Target, a DUF302 domain-containing protein from bacteria: MNQLYVREAQGSVDVTGLRLEAAVQAHKFGVIGVIDLKGKMAEKGVAFDNECRIFEVCNPVRAKQVLTKDMRIATALPCRIAVYEEGGKVKVATLLPTETLRLFAVPELEPVAQEIETEIKAMIDEATRG

Starting antibody Fv, with the heavy chain (HC) and light chain (LC) each numbered sequentially: VH: EVQLQESGPSLVKPSQTLSLTCSVTGDFMGPSLISWIRKFPGNKLEYMGYISSLGRIYYHPSLKSRISITRDTSKNQYYLQLNSVTTEDTATYYCARAFFEYWGQGTSVTVSS VL: DIVLTQSPATLSVTPGDSVSLSCRASQSVGNNLHWYQQKSHESPRLLIKYARTLGSGIPSRFSGSGSGTDFTLSINSVETEDFGMYFCQQVYDVSLTFGGGTKLEIK

The two are predicted to dock like this:
């Protein structure tokens, strides 16, 4: 039904990003990349009004668990959390890990996917709650 | 347990560069988001800037011409440099982690001839 | 930059009193305001997050209220360990500005 987890943030994209980085590390994940889409488009002469940043987050133990079962899952890694402006609001969203991993039809990974999903939702909640 | 410890000289002469180190204890996935804050005589706090997990830097505009924040990820150490100091840079300097949840104990720096 | 004005600058009280400390922002910050306590010779301690959420391990005699531009830190029945400095901080934009502080001292 709904493959996304979406929450409204209380502050700017910049500060929400800082909160998210702190939450990711508190959950023993690392931030391994941040993609500033508005900035990247501007570098190429494409104007875009809304801030949009993609945080790539990873836990190596979790990555090993899923890749050991099916290396094709690398196409869905790392987990990505977007912080963006929409309708005058700041939002934080992710594709649900349980939905993403289901695409590979490896049902024994469902418990791992649910654990990852629980942690990612908690990170987003910590980054957005007032 | 996470610990932060600031270190550096307690006395710096005017016009010199103040250099401080924040040593972070803990085994994290990658470098930390570290903020630098100072407290002046008279108990006024000033946010100085940050370095993010992937090295994005923010400097408060009032300091932008003089401040440098860097790190050595292999040592889990974070550095603050403040150039061309004056007596008005006399303060206790702190580093903080996890969006101000954890603070170092602070290091006092006096700028005097 | 967003300026935070704290009042009063100093508040003298007897243990057992209840007090309120004010922080006023130069523009709306929503609920993006933190409160810190700093005792003599200690580092700042996060008391209140996002206007009203207690920080980890903070006693329930502390509470926060307000939104937008006007914020209050309340201490119900001040204890002797509560004396020290109190600061507000806006966490709305990256300048992350602090207020000038309120000194809570024994009368």
């Amino acid at each position: 039904m709904n493959q996304l987890y979406v929450r409204e943030a209380q502050g700017s994209v910049d500060v929400t990003g800082l909160r998210l980085e702190a939450a990711v590390q508190a959950h023993k994940f690392g931030v391994i990349g941040v993609i500033d889409l508005k900035g990247k488009m501007a570098e190429k002469g494409v104007a875009f009004d809304n801030e949009c940043r993609i945080f790539e987050v990873c836990n190596p133990v979790r990555a090993k668990q899923v890749l050991t079962k099916d290396m094709r899952i690398a196409t869905a890694l790392p987990c990505r959390i977007a912080v963006y402006e929409e309708g005058g609001k700041v939002k934080v969203a992710t594709l649900l890990p349980t939905e993403t991993l289901r695409l590979f039809a490896v049902p024994e990974l469902e418990p791992v996917a649910q654990e990852i999903e629980t942690e990612i939702k908690a990170m987003i909640d910590e980054a957005t709650r007032g | 347990e996470v610990q932060l410890q600031e270190s550096g000289p307690s006395l710096v002469k005017p016009s010199q560069t103040l250099s401080l180190t924040c040593s972070v204890t803990g085994d994290f996935m990658g470098p930390s988001l570290i903020s630098w804050i100072r407290k002046f005589p008279g108990n006024k706090l000033e946010y100085m800037g940050y370095i993010s997990s992937l090295g994005r830097i923010y400097y408060h505009p009032s300091l932008k011409s003089r401040i440098s924040i860097t790190r050595d990820t292999s040592k889990n150490q974070y550095y603050l440099q403040l150039n061309s100091v004056t007596t008005e840079d006399t303060a206790t300097y702190y580093c903080a982690r996890a969006f101000f949840e954890y603070w170092g104990q602070g290091t006092s720096v006096t700028v005097s001839s | 930059d967003i300026v935070l004005t704290q009042s009063p600058a100093t508040l003298s009280v007897t243990p057992g009193d209840s007090v309120s400390l004010s922080c006023r922002a130069s523009q709306s910050v929503g609920n993006n305001l933190h409160w810190y306590q700093q005792k003599s010779h200690e580092s700042p301690r996060l008391l209140i997050k996002y206007a009203r959420t207690l920080g980890s391990g903070i006693p329930s005699r502390f509470s926060g209220s307000g939104s937008g531009t006007d914020f209050t830190l309340s201490i119900n029945s001040v204890e002797t360990e509560d004396f020290g400095m109190y600061f507000c901080q806006q966490v709305y934009d990256v300048s992350l500005t602090f207020g000038g502080g309120t000194k809570l001292e024994i009368k």

All structures and binding outcomes here were computed rather than measured.

## Step 1: HC Leu33Ser

The binder with HC Leu33Ser, in CDR-H1, was predicted to bind less avidly than its parent, the starting design. The leucine had rested against target Leu18. The serine instead hydrogen-bonded to target Glu21, using both backbone and side chain, and LC Asn32 gained a hydrogen bond to target Arg19. However, HC Met29 left target Phe29, and the backbones of HC Gly30 and Pro31 lost their hydrogen bonds to target Gln25. In this parent, those losses along the loop may have outweighed the gains. The mutation was set aside.

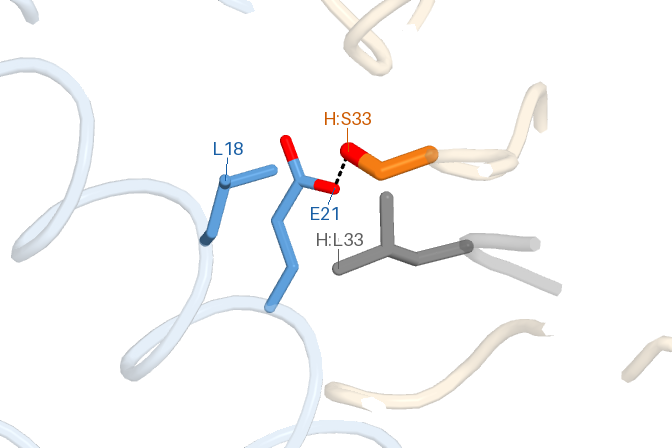
HC Leu33Ser beside target Leu18 and Glu21, with the old side chain gray, the new one orange and target residues blue. Throughout, dashed lines are the polar contacts of just the one model drawn; a bond that most other predictions lack is treated as absent in the text.

## Step 2: HC Tyr50Trp

Computationally, the binder carrying HC Tyr50Trp, in CDR-H2, compared very unfavorably with the parent. The tyrosine had lain against target Leu18, on a helix. The tryptophan variant could not be placed reliably on the target, so there were no new contacts to read. The larger ring system may simply have been too bulky for the site. Tyrosine stayed.

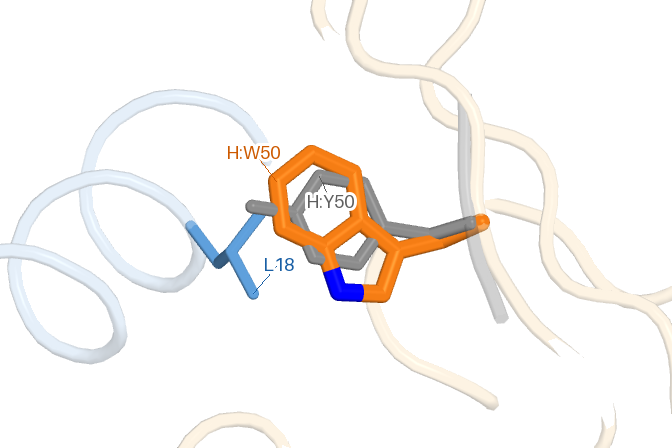
HC Tyr50Trp with target Leu18.

## Step 3: HC Arg97Asn

HC Arg97Asn, in CDR-H3, was evaluated for its effect on binding, and the prediction was strongly unfavorable. The arginine had hydrogen-bonded to target Gln25, and without it no dependable model of the complex emerged. Asparagine can also donate hydrogen bonds, but it is much shorter and uncharged, so it may have failed to reach Gln25 or to support the loop's shape. Arginine was retained.

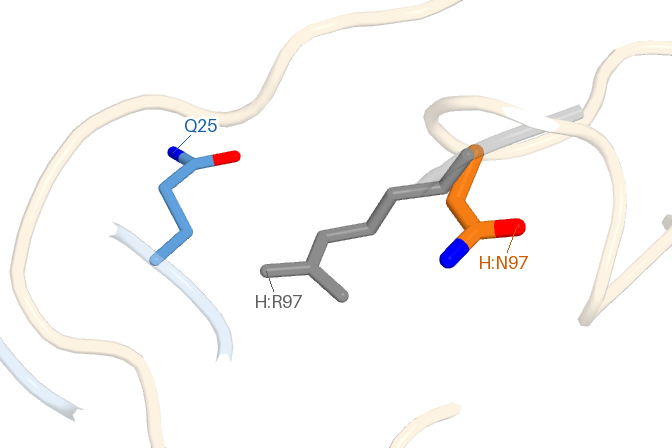
HC Arg97Asn with target Gln25.

## Step 4: LC Asn32Phe

For the LC Asn32Phe variant, in CDR-L1, predicted affinity rose relative to the parent. The asparagine had touched target Gln10 and hydrogen-bonded to its backbone. Phenylalanine gave up that bond but lay against Gln10, Arg19 and the target's C-terminal stretch, from Ala127 to Gly130. An aromatic ring can cover the aliphatic parts of long polar side chains, and that broader fit probably drove the gain.

Nearby, LC Asn31 formed a hydrogen bond to the backbone of target Arg129, the LC Val91 backbone formed one to target Arg19, and HC Phe99 reached target Ala22. HC Gly30 and Pro31 lost their bonds to target Gln25, and HC Leu54 left target Val31. This variant became the parent.

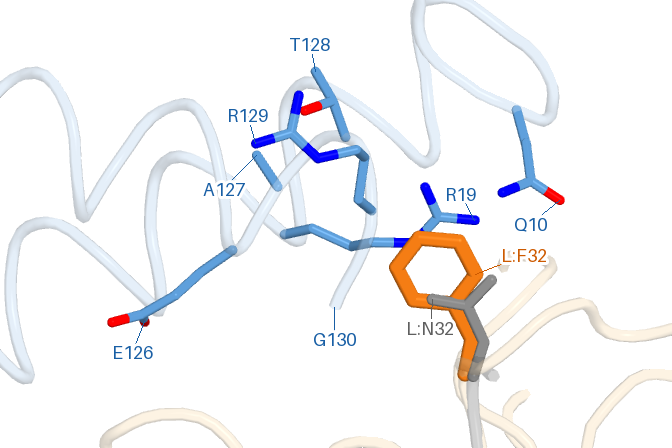
LC Asn32Phe, with the old binder laid onto the new pose, among target Gln10, Arg19 and Glu126 through Gly130.

## Step 5: HC Ser53Val, HC Leu54Tyr and LC Phe32Glu

Together, HC Ser53Val, HC Leu54Tyr and LC Phe32Glu were expected to lower affinity sharply. In the parent's CDR-H2, Ser53 had hydrogen-bonded to target Glu21 and Gln25, while Leu54 sat against target Val34 on a strand. LC Phe32 had covered the patch around target Arg19. The triple mutant gave no trustworthy pose. Valine lacked the hydroxyl, tyrosine added bulk, and glutamate replaced a ring with a charge. Any of these could have hurt, and their effects could not be separated. None was kept.

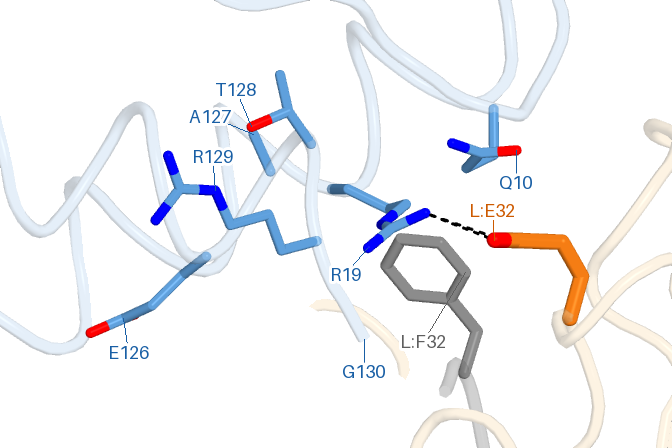
LC Phe32Glu with target Gln10, Arg19 and Glu126 through Gly130.

## Step 6: HC Phe99Leu

Predicted binding after HC Phe99Leu, in CDR-H3, improved over the parent. Both residues touched target Leu18, Arg19 and Ala22, so the contacts did not explain the difference. Leucine is still hydrophobic but smaller and more flexible, and it may have settled more easily against this face of the helix. The mutation was carried forward.

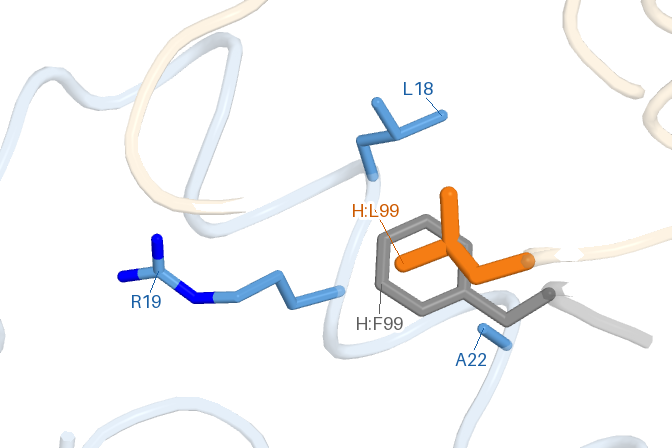
HC Phe99Leu against target Leu18, Arg19 and Ala22.

## Step 7: LC Phe32Gln

The binder with LC Phe32Gln was expected to bind less avidly than the parent. Glutamine stayed against target Gln10 and Arg19, and added a hydrogen bond to Arg19, but it lost the ring's contact with target Thr128, Arg129 and Gly130. LC Asn31 gained a bond to target Gln10, while LC Tyr92 picked up target Gly11 and lost its backbone bond to Arg19. Both amides tried at LC 32 had now fared worse than phenylalanine, suggesting that covering the target's C-terminus mattered more than a local hydrogen bond. Phenylalanine stayed.

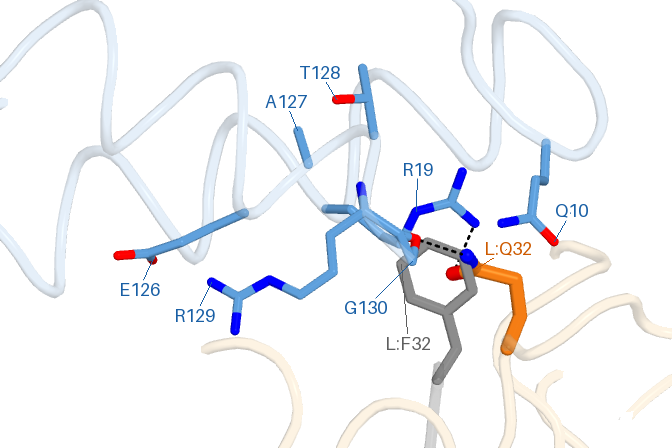
LC Phe32Gln with target Gln10, Arg19 and Glu126 through Gly130.

## Step 8: LC Asp93Met

Computationally, the binder carrying LC Asp93Met, in CDR-L3, bound comparably to the parent. Aspartate and methionine each only grazed target Val15. The side chain was probably too peripheral for a swap from charged to hydrophobic to matter. The parent was left unchanged.

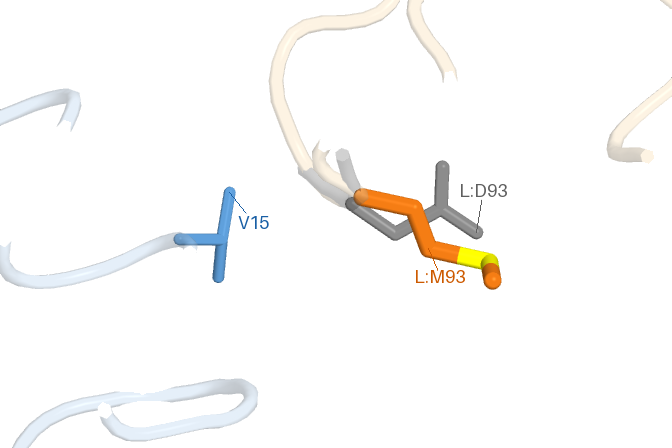
LC Asp93Met near target Val15.

## Step 9: HC Tyr50Gly

HC Tyr50Gly was evaluated against the parent, and the computed call was neutral. Glycine made no persistent contact with the target, but HC Tyr58 now met target Asp14 and Leu18, perhaps making up for the missing ring. Taken with the tryptophan result in an earlier parent, this suggested that the site tolerated lost bulk better than added bulk. The mutation was not adopted.

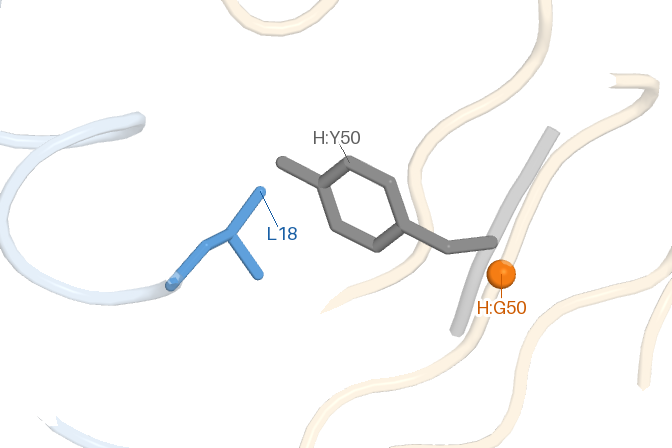
HC Tyr50Gly with target Leu18.

## Step 10: LC Asn31Ser

For the LC Asn31Ser variant, in CDR-L1, predicted affinity stayed level. In this parent the asparagine only brushed target Arg129, whereas serine hydrogen-bonded to that residue's backbone. HC Met29 also gained contact with target Phe29, and LC Tyr92 with target Gly11. These additions brought no clear benefit, possibly because an exposed hydrogen bond does little more than replace one with water. The parent stood.

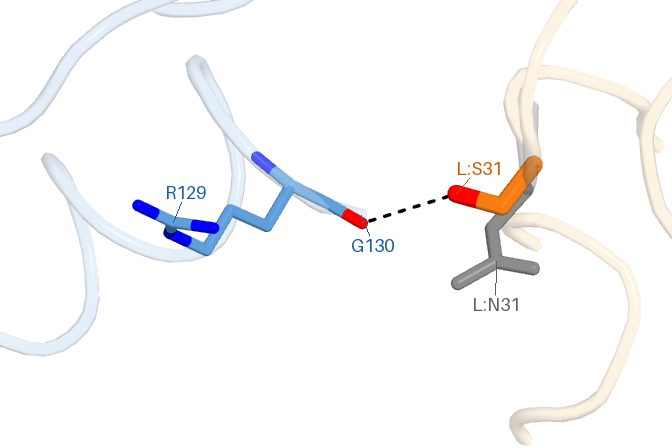
LC Asn31Ser beside target Arg129 and Gly130.

## Step 11: LC Tyr50Asp

LC Tyr50Asp, in CDR-L2, was expected to lower affinity greatly. The tyrosine had made only light contact with target Arg19 and Glu126, and the aspartate touched target Gly130 instead. LC Tyr92 lost its backbone bond to target Arg19, while HC Leu54 gained contact with target Ile32. These small shifts did not account for so large a drop. Aspartate formed no salt bridge with the nearby arginines, and its charge may have been unwelcome near Glu126 and the terminal carboxylate. Tyrosine was kept.

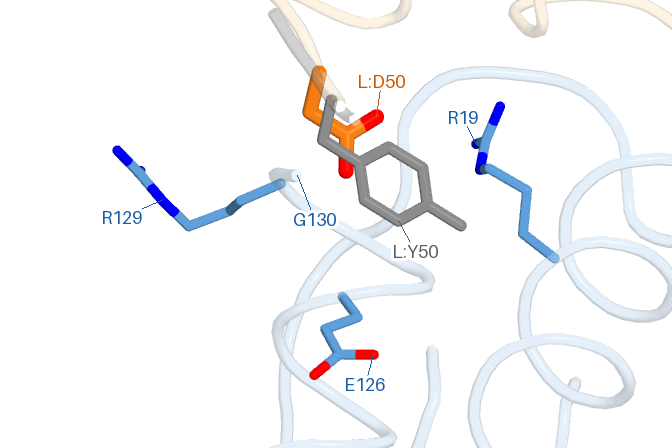
LC Tyr50Asp with target Arg19, Glu126, Arg129 and Gly130.

## Step 12: HC Leu33Ser

Modelled binding after HC Leu33Ser, now in a parent carrying LC Phe32 and HC Leu99, improved. As in step 1, the position traded contact with target Leu18 for hydrogen bonds to target Glu21. This time HC Leu54 gained contact with target Arg53 and HC Tyr102 with target Gln25, while HC Ser53 lost its backbone bond to Glu21.

The CDR-H1 bonds to Gln25 that this mutation had cost in step 1 had already been given up in step 4. The serine may therefore have supplied the same benefit at a lower price. This variant became the parent.

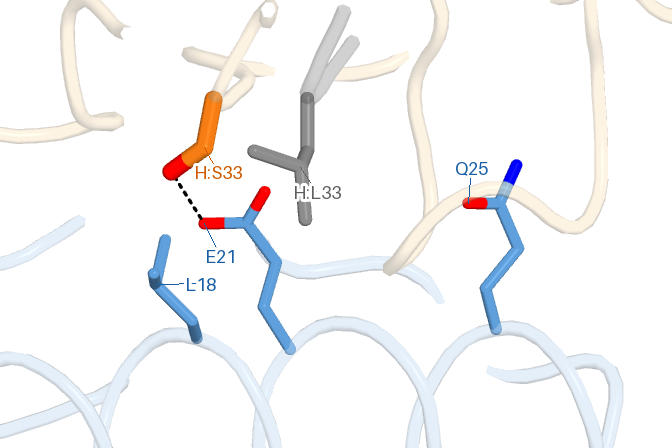
HC Leu33Ser with target Leu18, Glu21 and Gln25.

## Step 13: HC Ser32Pro, LC Asn31Ser and LC Tyr92Leu

The binder with HC Ser32Pro, LC Asn31Ser and LC Tyr92Leu was predicted to bind more avidly than the parent. HC 32 barely met target Glu21 as either residue, though proline may have stiffened CDR-H1. LC 31 hydrogen-bonded to the backbone of target Arg129 both before and after. In CDR-L3, LC 92 exchanged a backbone bond to target Arg19 for leucine contact with target Gln10. LC Asn31Ser alone had been neutral in an earlier parent, but no variant isolated the other two, so the gain could be assigned only to the set. All three were carried forward.

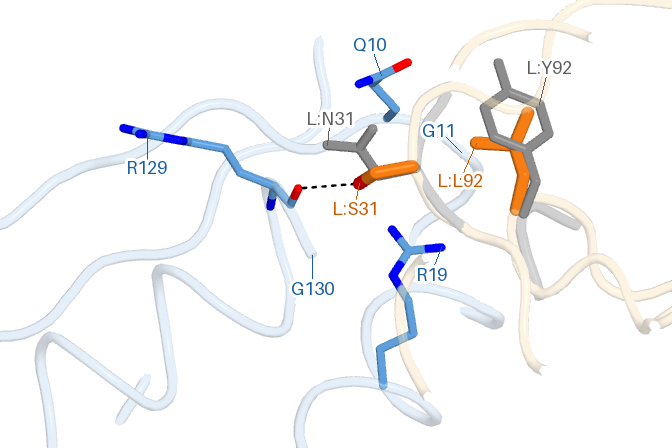
LC Tyr92Leu and LC Asn31Ser with target Gln10, Gly11, Arg19, Arg129 and Gly130.

## Step 14: LC Val94Ile

Computationally, the binder carrying LC Val94Ile, in CDR-L3, bound about as well as the parent. Both branched side chains rested against target Asp14 and Val15, and the extra carbon found no new partner. Valine was retained.

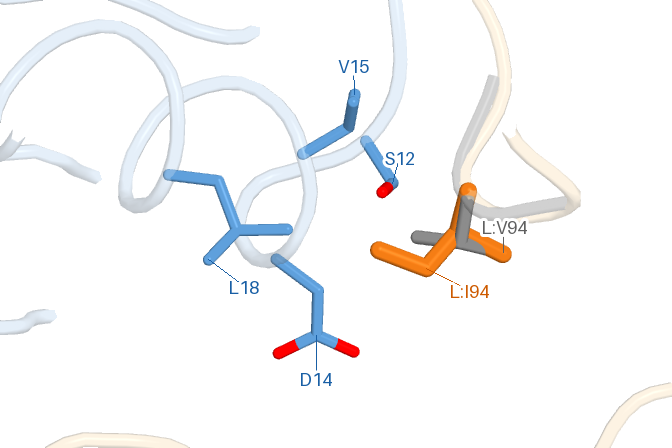
LC Val94Ile with target Ser12, Asp14, Val15 and Leu18.

## The resulting design

The best design came from step 13 and carried HC Ser32Pro, Leu33Ser and Phe99Leu with LC Asn31Ser, Asn32Phe and Tyr92Leu. It was predicted to bind far better than the starting design, and its interface was modelled with confidence.

Final sequence: VH: EVQLQESGPSLVKPSQTLSLTCSVTGDFMGPPSISWIRKFPGNKLEYMGYISSLGRIYYHPSLKSRISITRDTSKNQYYLQLNSVTTEDTATYYCARALFEYWGQGTSVTVSS VL: DIVLTQSPATLSVTPGDSVSLSCRASQSVGSFLHWYQQKSHESPRLLIKYARTLGSGIPSRFSGSGSGTDFTLSINSVETEDFGMYFCQQVLDVSLTFGGGTKLEIK

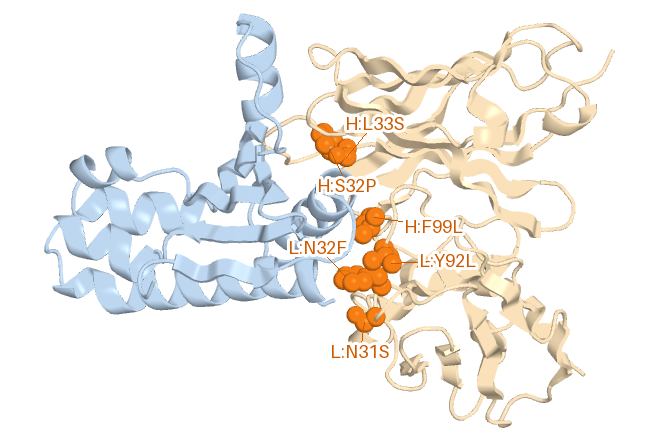
The whole final complex, with the target pale blue, the binder pale orange and side chains that differ from the start as orange spheres.

## What the predictions favored

The modelled interface centered on the target helix spanning Asp14 to Gln25. On its Arg19 side, the predictions favored broad nonpolar cover: an aromatic ring at LC 32 reaching from target Gln10 to the C-terminus, tyrosine at LC 50, and leucine over phenylalanine at HC 99. Toward target Glu21 and Gln25, they favored hydrogen-bond donors: the long arginine at HC 97, and a small serine at HC 33, which helped only once LC Phe32 and HC Leu99 were present.

HC Met29 and Leu54 lay against the target's strands in the final model, and HC Arg56 formed a salt bridge with target Asp14, although none was tested alone. HC Pro32, LC Ser31 and LC Leu92 were supported as a group. LC 93 and 94 were indifferent to the substitutions tried.

The predictions argued against tryptophan at HC 50, asparagine at HC 97, aspartate at LC 50 and polar amides at LC 32. They also suggested that an added hydrogen bond was a poor guide by itself, and that a rejected mutation could deserve another test once the surrounding interface had changed.